# Changing a minibinder against an Abiotrophia Bro domain protein

Target, the Bro domain toxin component of an Abiotrophia toxin-antitoxin system: MATNVNKNTNKANSLSPQDVQTVLAALMKLASDRPALESRPEPVILPAVAEGLASIRRQCLRDWLGGPQAPAYLNEGLRYRLFHQAQRDFKLQFEVSRFDMIRQGDKQAALDFWAKWQPASALRQAIQACNEREGQDL

Starting minibinder, 78 residues: KFSEEEKEAFVELKRAFRDFPQEELKKKAFKILKKLLKKLGNSKKFKKDAEKHLKLAKKDKEGFEMYMDYVQDKIEEN

In silico complex, binder last:
């Protein structure tokens, strides 16, 4: 019943050009202040590749929930369970502690992982039950 | 409706929260994130949800990342 379809957004809440410049300045300062140790030539994927992987993960998980309008997608608990299970399985598969620490040689395998990954049976059943229960109007 | 500048700012904020330790981010970055979230929804329930997840940024980085992914979907729908 209650949804986020409130259309009370107004132009007073718009992000100003000054706000954009504040974000960019903060990023530049963080980059210039970081120690050279973190810029060592390690064979991990580039930030742009990490962004691409995150986008594919986002699409994969959204599809498993039934799409952005599905009751399971709108269910925070199911999104949380799905995300954590996916991240745990990904990190175990590639033996990394962080999603963005994939080695460059593993780039294609990491991309292919999301094409084959699926949630555990109990979570799949919970998602299906949520979408069937909430998708039927009585 | 979100402008292309606002969408780009959100993506850059999402990247900043992923790539940099939260304690290094300035209060201004969180304030800008709050402004984008407020534009997305201004109901009492939405504000409470946003505040809950902003607290995750310090103690559950993956839980916060999940929330940022969800917010990006909502921004793209508008």
């Amino acid at each position: 019943m209650a949804t986020n379809v409130n259309k009370n957004t107004n132009k007073a809440n718009s992000l100003s050009p000054q706000d954009v410049q504040t974000v960019l300045a903060a990023l530049m300062k963080l980059a210039s202040d970081r120690p050279a140790l973190e810029s060592r030539p390690e064979p991990v994927i580039l930030p742009a590749v990490a962004e691409g992987l995150a986008s594919i993960r986002r699409q994969c998980l959204r599809d498993w929930l039934g799409g952005p309008q599905a009751p399971a997608y709108l269910n925070e608990g199911l999104r949380y369970r799905l995300f954590h299970q996916a991240q745990r399985d990904f990190k175990l598969q590639f033996e990394v502690s962080r999603f963005d620490m994939i080695r460059q040689g593993d780039k294609q395998a990491a991309l292919d992982f999301w094409a084959k990954w699926q949630p555990a049976s109990a979570l799949r059943q919970a998602i299906q039950a949520c979408n069937e229960r909430e998708g039927q109007d009585l | 409706k979100f402008s292309e500048e606002e969408k780009e700012a959100f993506v850059e904020l999402k990247r900043a929260f992923r790539d940099f330790p939260q304690e290094e981010l300035k209060k201004k970055a969180f304030k800008i994130l709050k402004k984008l979230l407020k534009k997305l929804g201004n109901s009492k329930k939405f504000k409470k949800d946003a505040e809950k997840h902003l607290k995750l940024a310090k103690k559950d980085k993956e839980g916060f990342e999940m929330y940022m992914d969800y917010v990006q979907d909502k921004i793209e729908e508008n």

The site was largely helical. The binder's fourth helix laid acidic side chains against target Arg57, Arg58 and Arg62 and packed beside target Tyr73, Tyr80 and Phe83, while its second helix reached target Leu15 and Leu30. All structures and binding changes described here were computed, not measured. The starting design served as the current lead until another outperformed it.

## Leu13→Pro and Asp69→Ala

Summary for this pair: a large predicted setback. In helix 1, Leu13 had only grazed target Val23, while Asp69 in helix 4 had formed a salt bridge with target Arg57. The variant could not be placed reliably. Proline may have disrupted its helix, or the lost charge may have mattered.

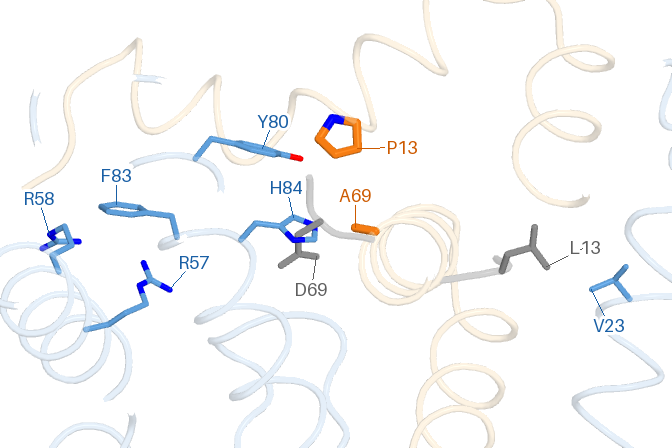
Leu13→Pro and Asp69→Ala, with old side chains gray, new ones orange, and target residues including Val23, Arg57 and Arg58 blue. These views use one predicted model apiece and draw its polar contacts as dashes; the discussion ignores those that don't recur across predictions.

## Arg18→Asn and Asp69→His

According to the prediction, this design bound far worse than the current lead. Arg18 in helix 1 had paired with target Glu51, and Asp69 with target Arg57. No dependable complex emerged, plausibly because both changes removed complementary charges.

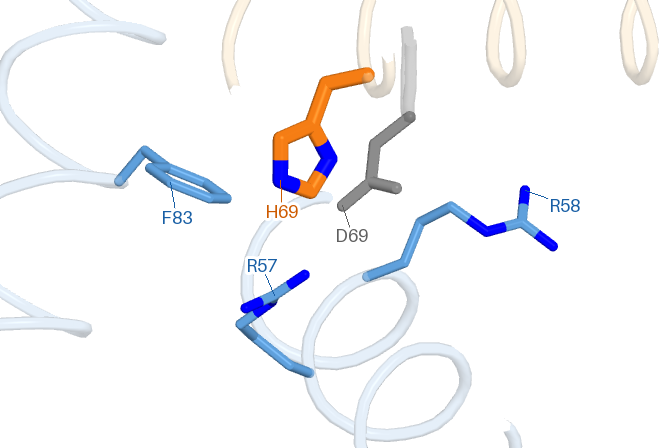
Asp69→His, overlaid on the earlier pose, near target Arg57, Arg58 and Phe83.

## Phe20→Lys

This variant's modelled grip was far looser than before. Phe20, in the loop after helix 1, had rested against target Leu30 and Arg34. Lysine's placement was uncertain, but a positive charge probably suited neither neighbor.

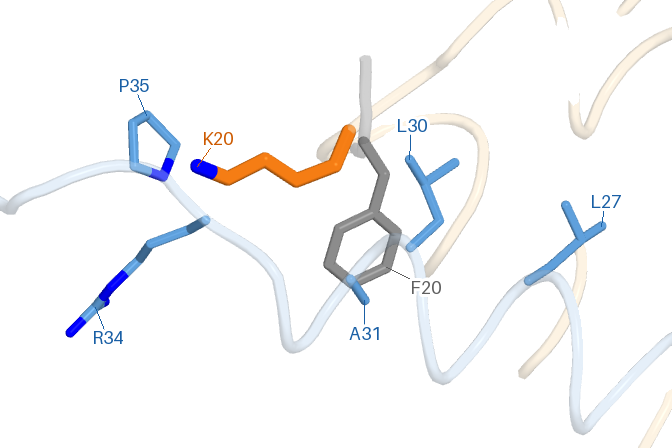
Phe20→Lys beside target Leu30, Ala31 and Arg34.

## Arg18→Val and Phe20→Val

Summary for the two valines: neutral in the prediction, so neither was kept. Val18 gave up the salt bridge to target Glu51, while Val20 still touched target Arg34. The binder shifted, bringing its Phe17 onto target Leu30, and this new packing may have offset the losses.

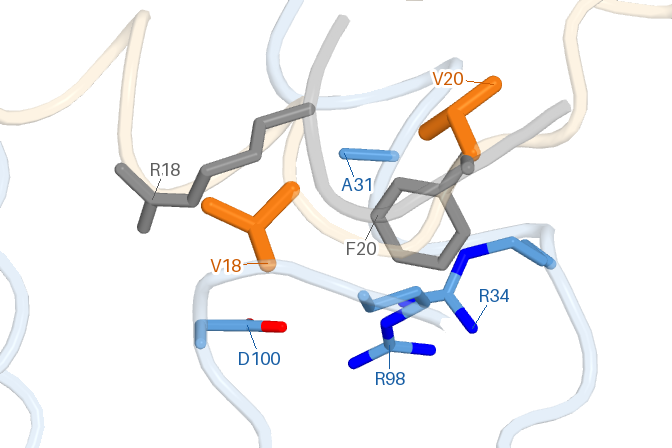
Arg18→Val and Phe20→Val near target Arg34, Arg98 and Asp100, with the old binder overlaid on the new pose.

## Glu77→Arg

According to the prediction, this variant bound about as well as the current lead, which stayed in place. Glu77 in helix 4 had brushed target Pro68 and Gln69. In a shifted pose, arginine packed against Pro68 but approached the positive target Arg62, so gain and repulsion may have cancelled.

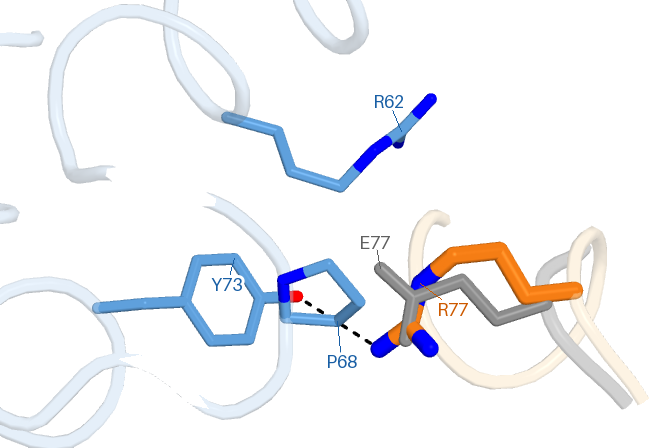
Glu77→Arg near target Arg62, Pro68 and Tyr73, with the old binder overlaid on the new pose.

## Glu65→Tyr

The computed grip became far looser. Glu65 in helix 4 had formed a salt bridge with target Arg57 and leaned on target Phe83. Tyrosine offered a ring but no negative charge, and the design found no convincing pose.

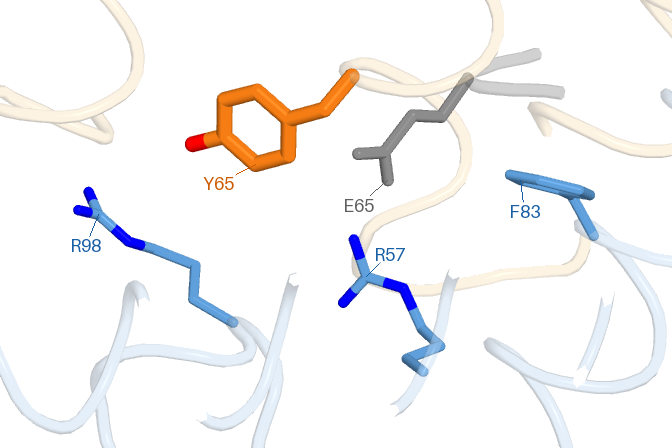
Glu65→Tyr beside target Arg57, Phe83 and Arg98.

## Glu65→Ile

Summary for Glu65→Ile: a large predicted setback, again without a reliable pose. Neither an aromatic nor an aliphatic side chain could stand in for glutamate, suggesting that pairing with target Arg57 mattered more than hydrophobic bulk beside target Phe83.

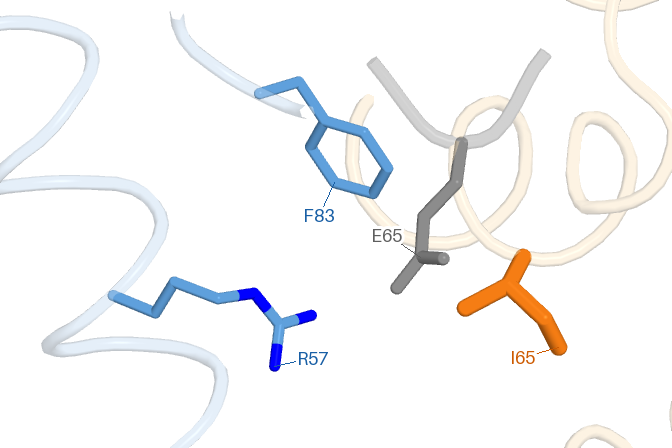
Glu65→Ile beside target Arg57 and Phe83.

## Arg15→Ile

According to the prediction, this design bound better, and it became the current lead. Arg15 in helix 1 had scarcely reached target Pro47, whereas isoleucine packed against it, probably a better match for proline's nonpolar ring. The pose also shifted, with binder Lys52 and His53 trading polar bonds to target Glu76 for packing, so the benefit may not have been purely local.

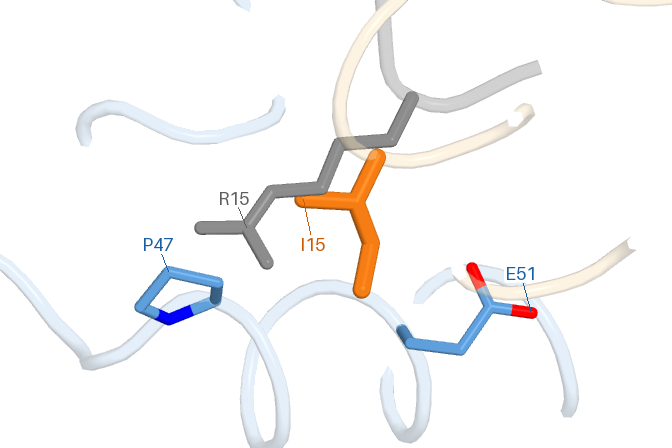
Arg15→Ile beside target Pro47 and Glu51.

## Phe20→Asn

The predicted grip was far looser than before. In the current lead, Phe20 lay against target Leu30 and Ala31; with asparagine, no trustworthy complex emerged. Taken with the lysine and valine designs, this suggested that the loop position preferred a nonpolar side chain.

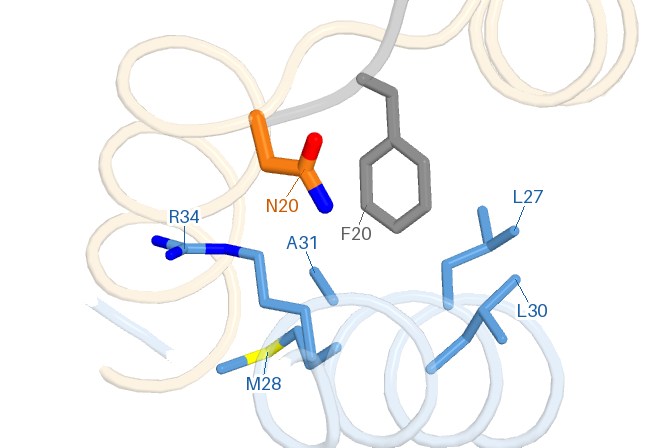
Phe20→Asn near target Leu27, Leu30, Ala31 and Arg34.

## Val11→Ile and Asp73→Met

Summary for these changes: a large computed setback. Val11 in helix 1 had touched target Glu51. Asp73 in helix 4 had formed salt bridges with target Arg58, Arg62 and Arg79 and a hydrogen bond with target Tyr73. Losing that network seemed the likelier cause, although the changes came together and the variant's pose was unresolved.

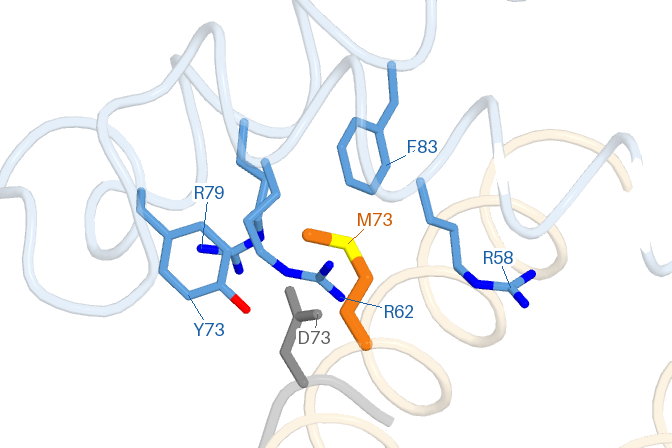
Asp73→Met among target Arg58, Arg62, Tyr73 and Arg79.

## Asp60→Ile

According to the prediction, this variant bound far worse than the current lead. From the loop before helix 4, Asp60 had hydrogen-bonded to target Tyr80 and His84. An isoleucine side chain cannot make such bonds, which may explain why the binder could not be placed with confidence.

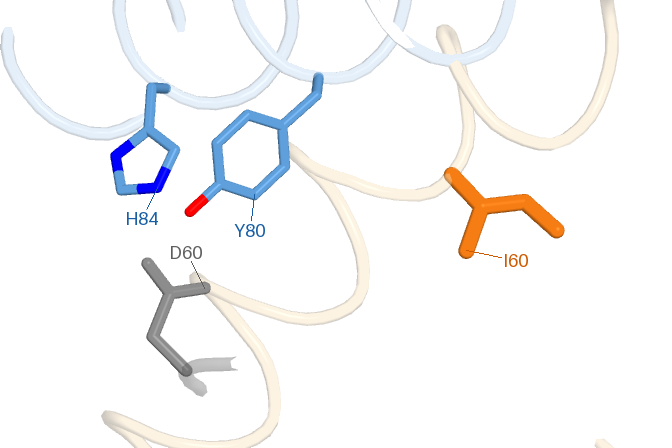
Asp60→Ile, overlaid on the earlier pose, beside target Tyr80 and His84.

## Lys35→Ile

The modelled grip was looser, and the change was dropped. Lys35 in helix 2 had paired with target Asp19; isoleucine instead met target Leu15. Helix 3 also lost its packing against target Glu76. The cost could have come from those losses or from isoleucine's β-branched shape, which helices accommodate less readily.

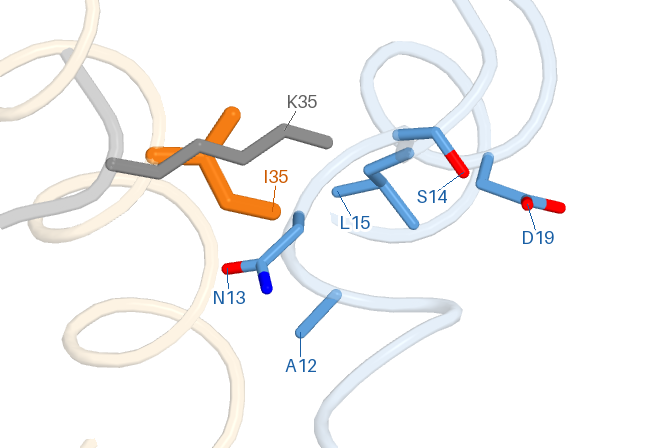
Lys35→Ile near target Leu15 and Asp19.

## Asp19→Ala and Tyr70→Trp

Summary for this pair: a predicted improvement, and both were carried forward. Asp19 in helix 1 had formed salt bridges with target Arg34 and Arg98 but sat near the negative target Asp100; alanine made no lasting contact. In helix 4, Tyr70 had only skimmed target Arg79, whereas the larger tryptophan packed against target Tyr73 and Arg79. Added packing, relieved repulsion or both could have helped.

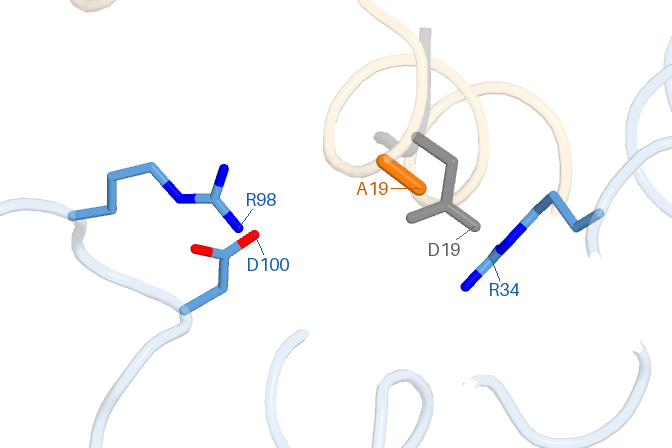
Asp19→Ala near target Arg34, Arg98 and Asp100.

## Asp73→Asn and Glu77→Ile

According to the prediction, this design bound worse than the current lead. Asn73 hydrogen-bonded to target Arg58, Arg62 and Tyr73 but lacked aspartate's salt bridges. Ile77 settled against target Pro68, which glutamate had hardly touched, while binder Asp60 lost its hydrogen bonds. As with methionine, the missing charge at position 73 was a plausible but unisolated cause.

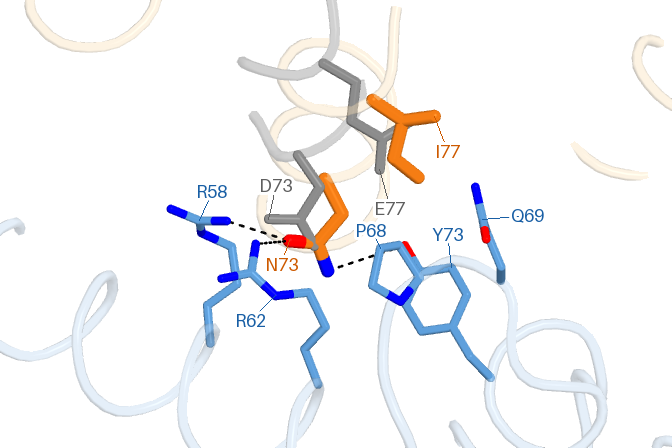
Asp73→Asn and Glu77→Ile near target Arg58, Arg62, Pro68 and Tyr73.

## Leu36→Phe and His53→Glu

The computed grip was tighter, making this design the current lead. In helix 2, Phe36 rested on target Leu15 as leucine had. In helix 3, Glu53 replaced histidine's hydrogen bond to target Arg79 with a salt bridge, despite lying near the negative target Glu76. Binder Trp70 lost contact with that arginine. Either the new charge pair or the larger ring may have outweighed these costs.

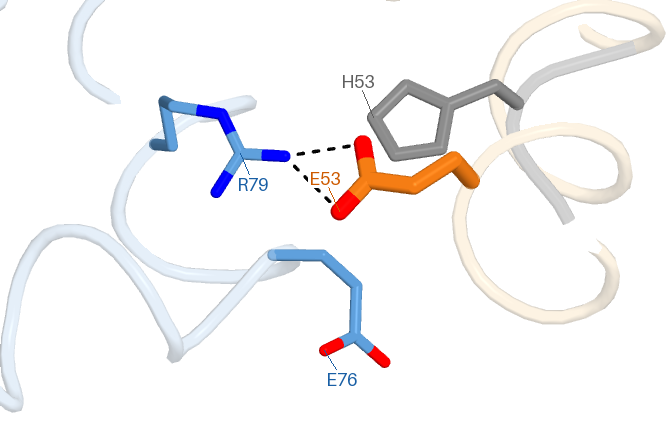
His53→Glu beside target Glu76 and Arg79.

## Glu12→Ala and Lys35→Leu

Summary for these changes: a predicted improvement, and both were kept. Position 12 in helix 1 only grazed target Leu24 before and after, so its contacts explained little. Leu35 exchanged the salt bridge to target Asp19 for packing on target Leu15 alone, much as isoleucine had. Leucine and alanine both favor helices, which may have helped, but the accompanying change and different lead prevented a clean comparison with isoleucine.

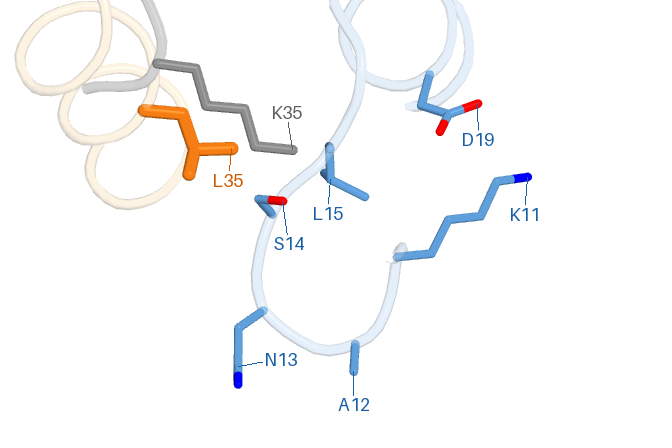
Lys35→Leu near target Leu15 and Asp19.

## The resulting design

The best design combined Glu12→Ala, Arg15→Ile, Asp19→Ala, Lys35→Leu, Leu36→Phe, His53→Glu and Tyr70→Trp. It was predicted to bind far better than the start, with a confidently modelled interface.

Final sequence: KFSEEEKEAFVALKIAFRAFPQEELKKKAFKILKLFLKKLGNSKKFKKDAEKELKLAKKDKEGFEMYMDWVQDKIEEN

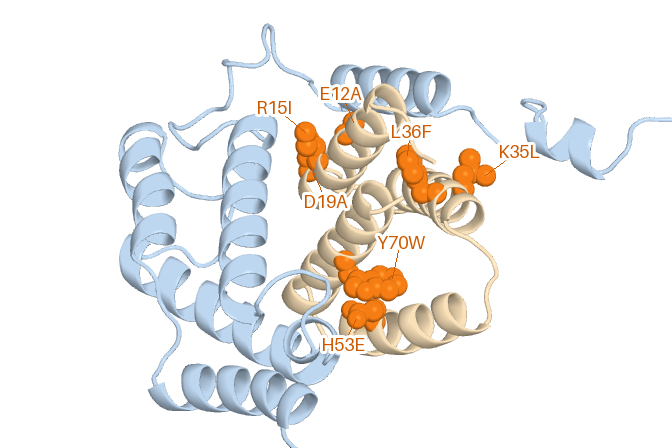
The final complex, with the target pale blue, the binder pale orange and the changed side chains as orange spheres.

## What this target wants

The predictions favored an acidic helix 4 facing the target's arginines, with binder Glu65 meeting target Arg57, and binder Asp73 and Glu76 meeting target Arg58 and Arg62. Binder Asp60 supplied hydrogen bonds to target Tyr80 and His84, while binder Met66 packed against target Tyr80 and Phe83.

Around that core, they favored nonpolar side chains at binder positions 15 and 20, although Phe20 was not among the final contacts. Ile15 was the only gain isolated on its own; the hydrophobic Leu35, Phe36 and Trp70 and the acidic Glu53 each arrived with a partner.

The predictions argued against polar residues at binder position 20, isoleucine at 35 or 60, and uncharged replacements for Glu65. On the weaker evidence of paired changes, they also disfavored proline within helix 1 and removing the negative charge from Asp69 or Asp73.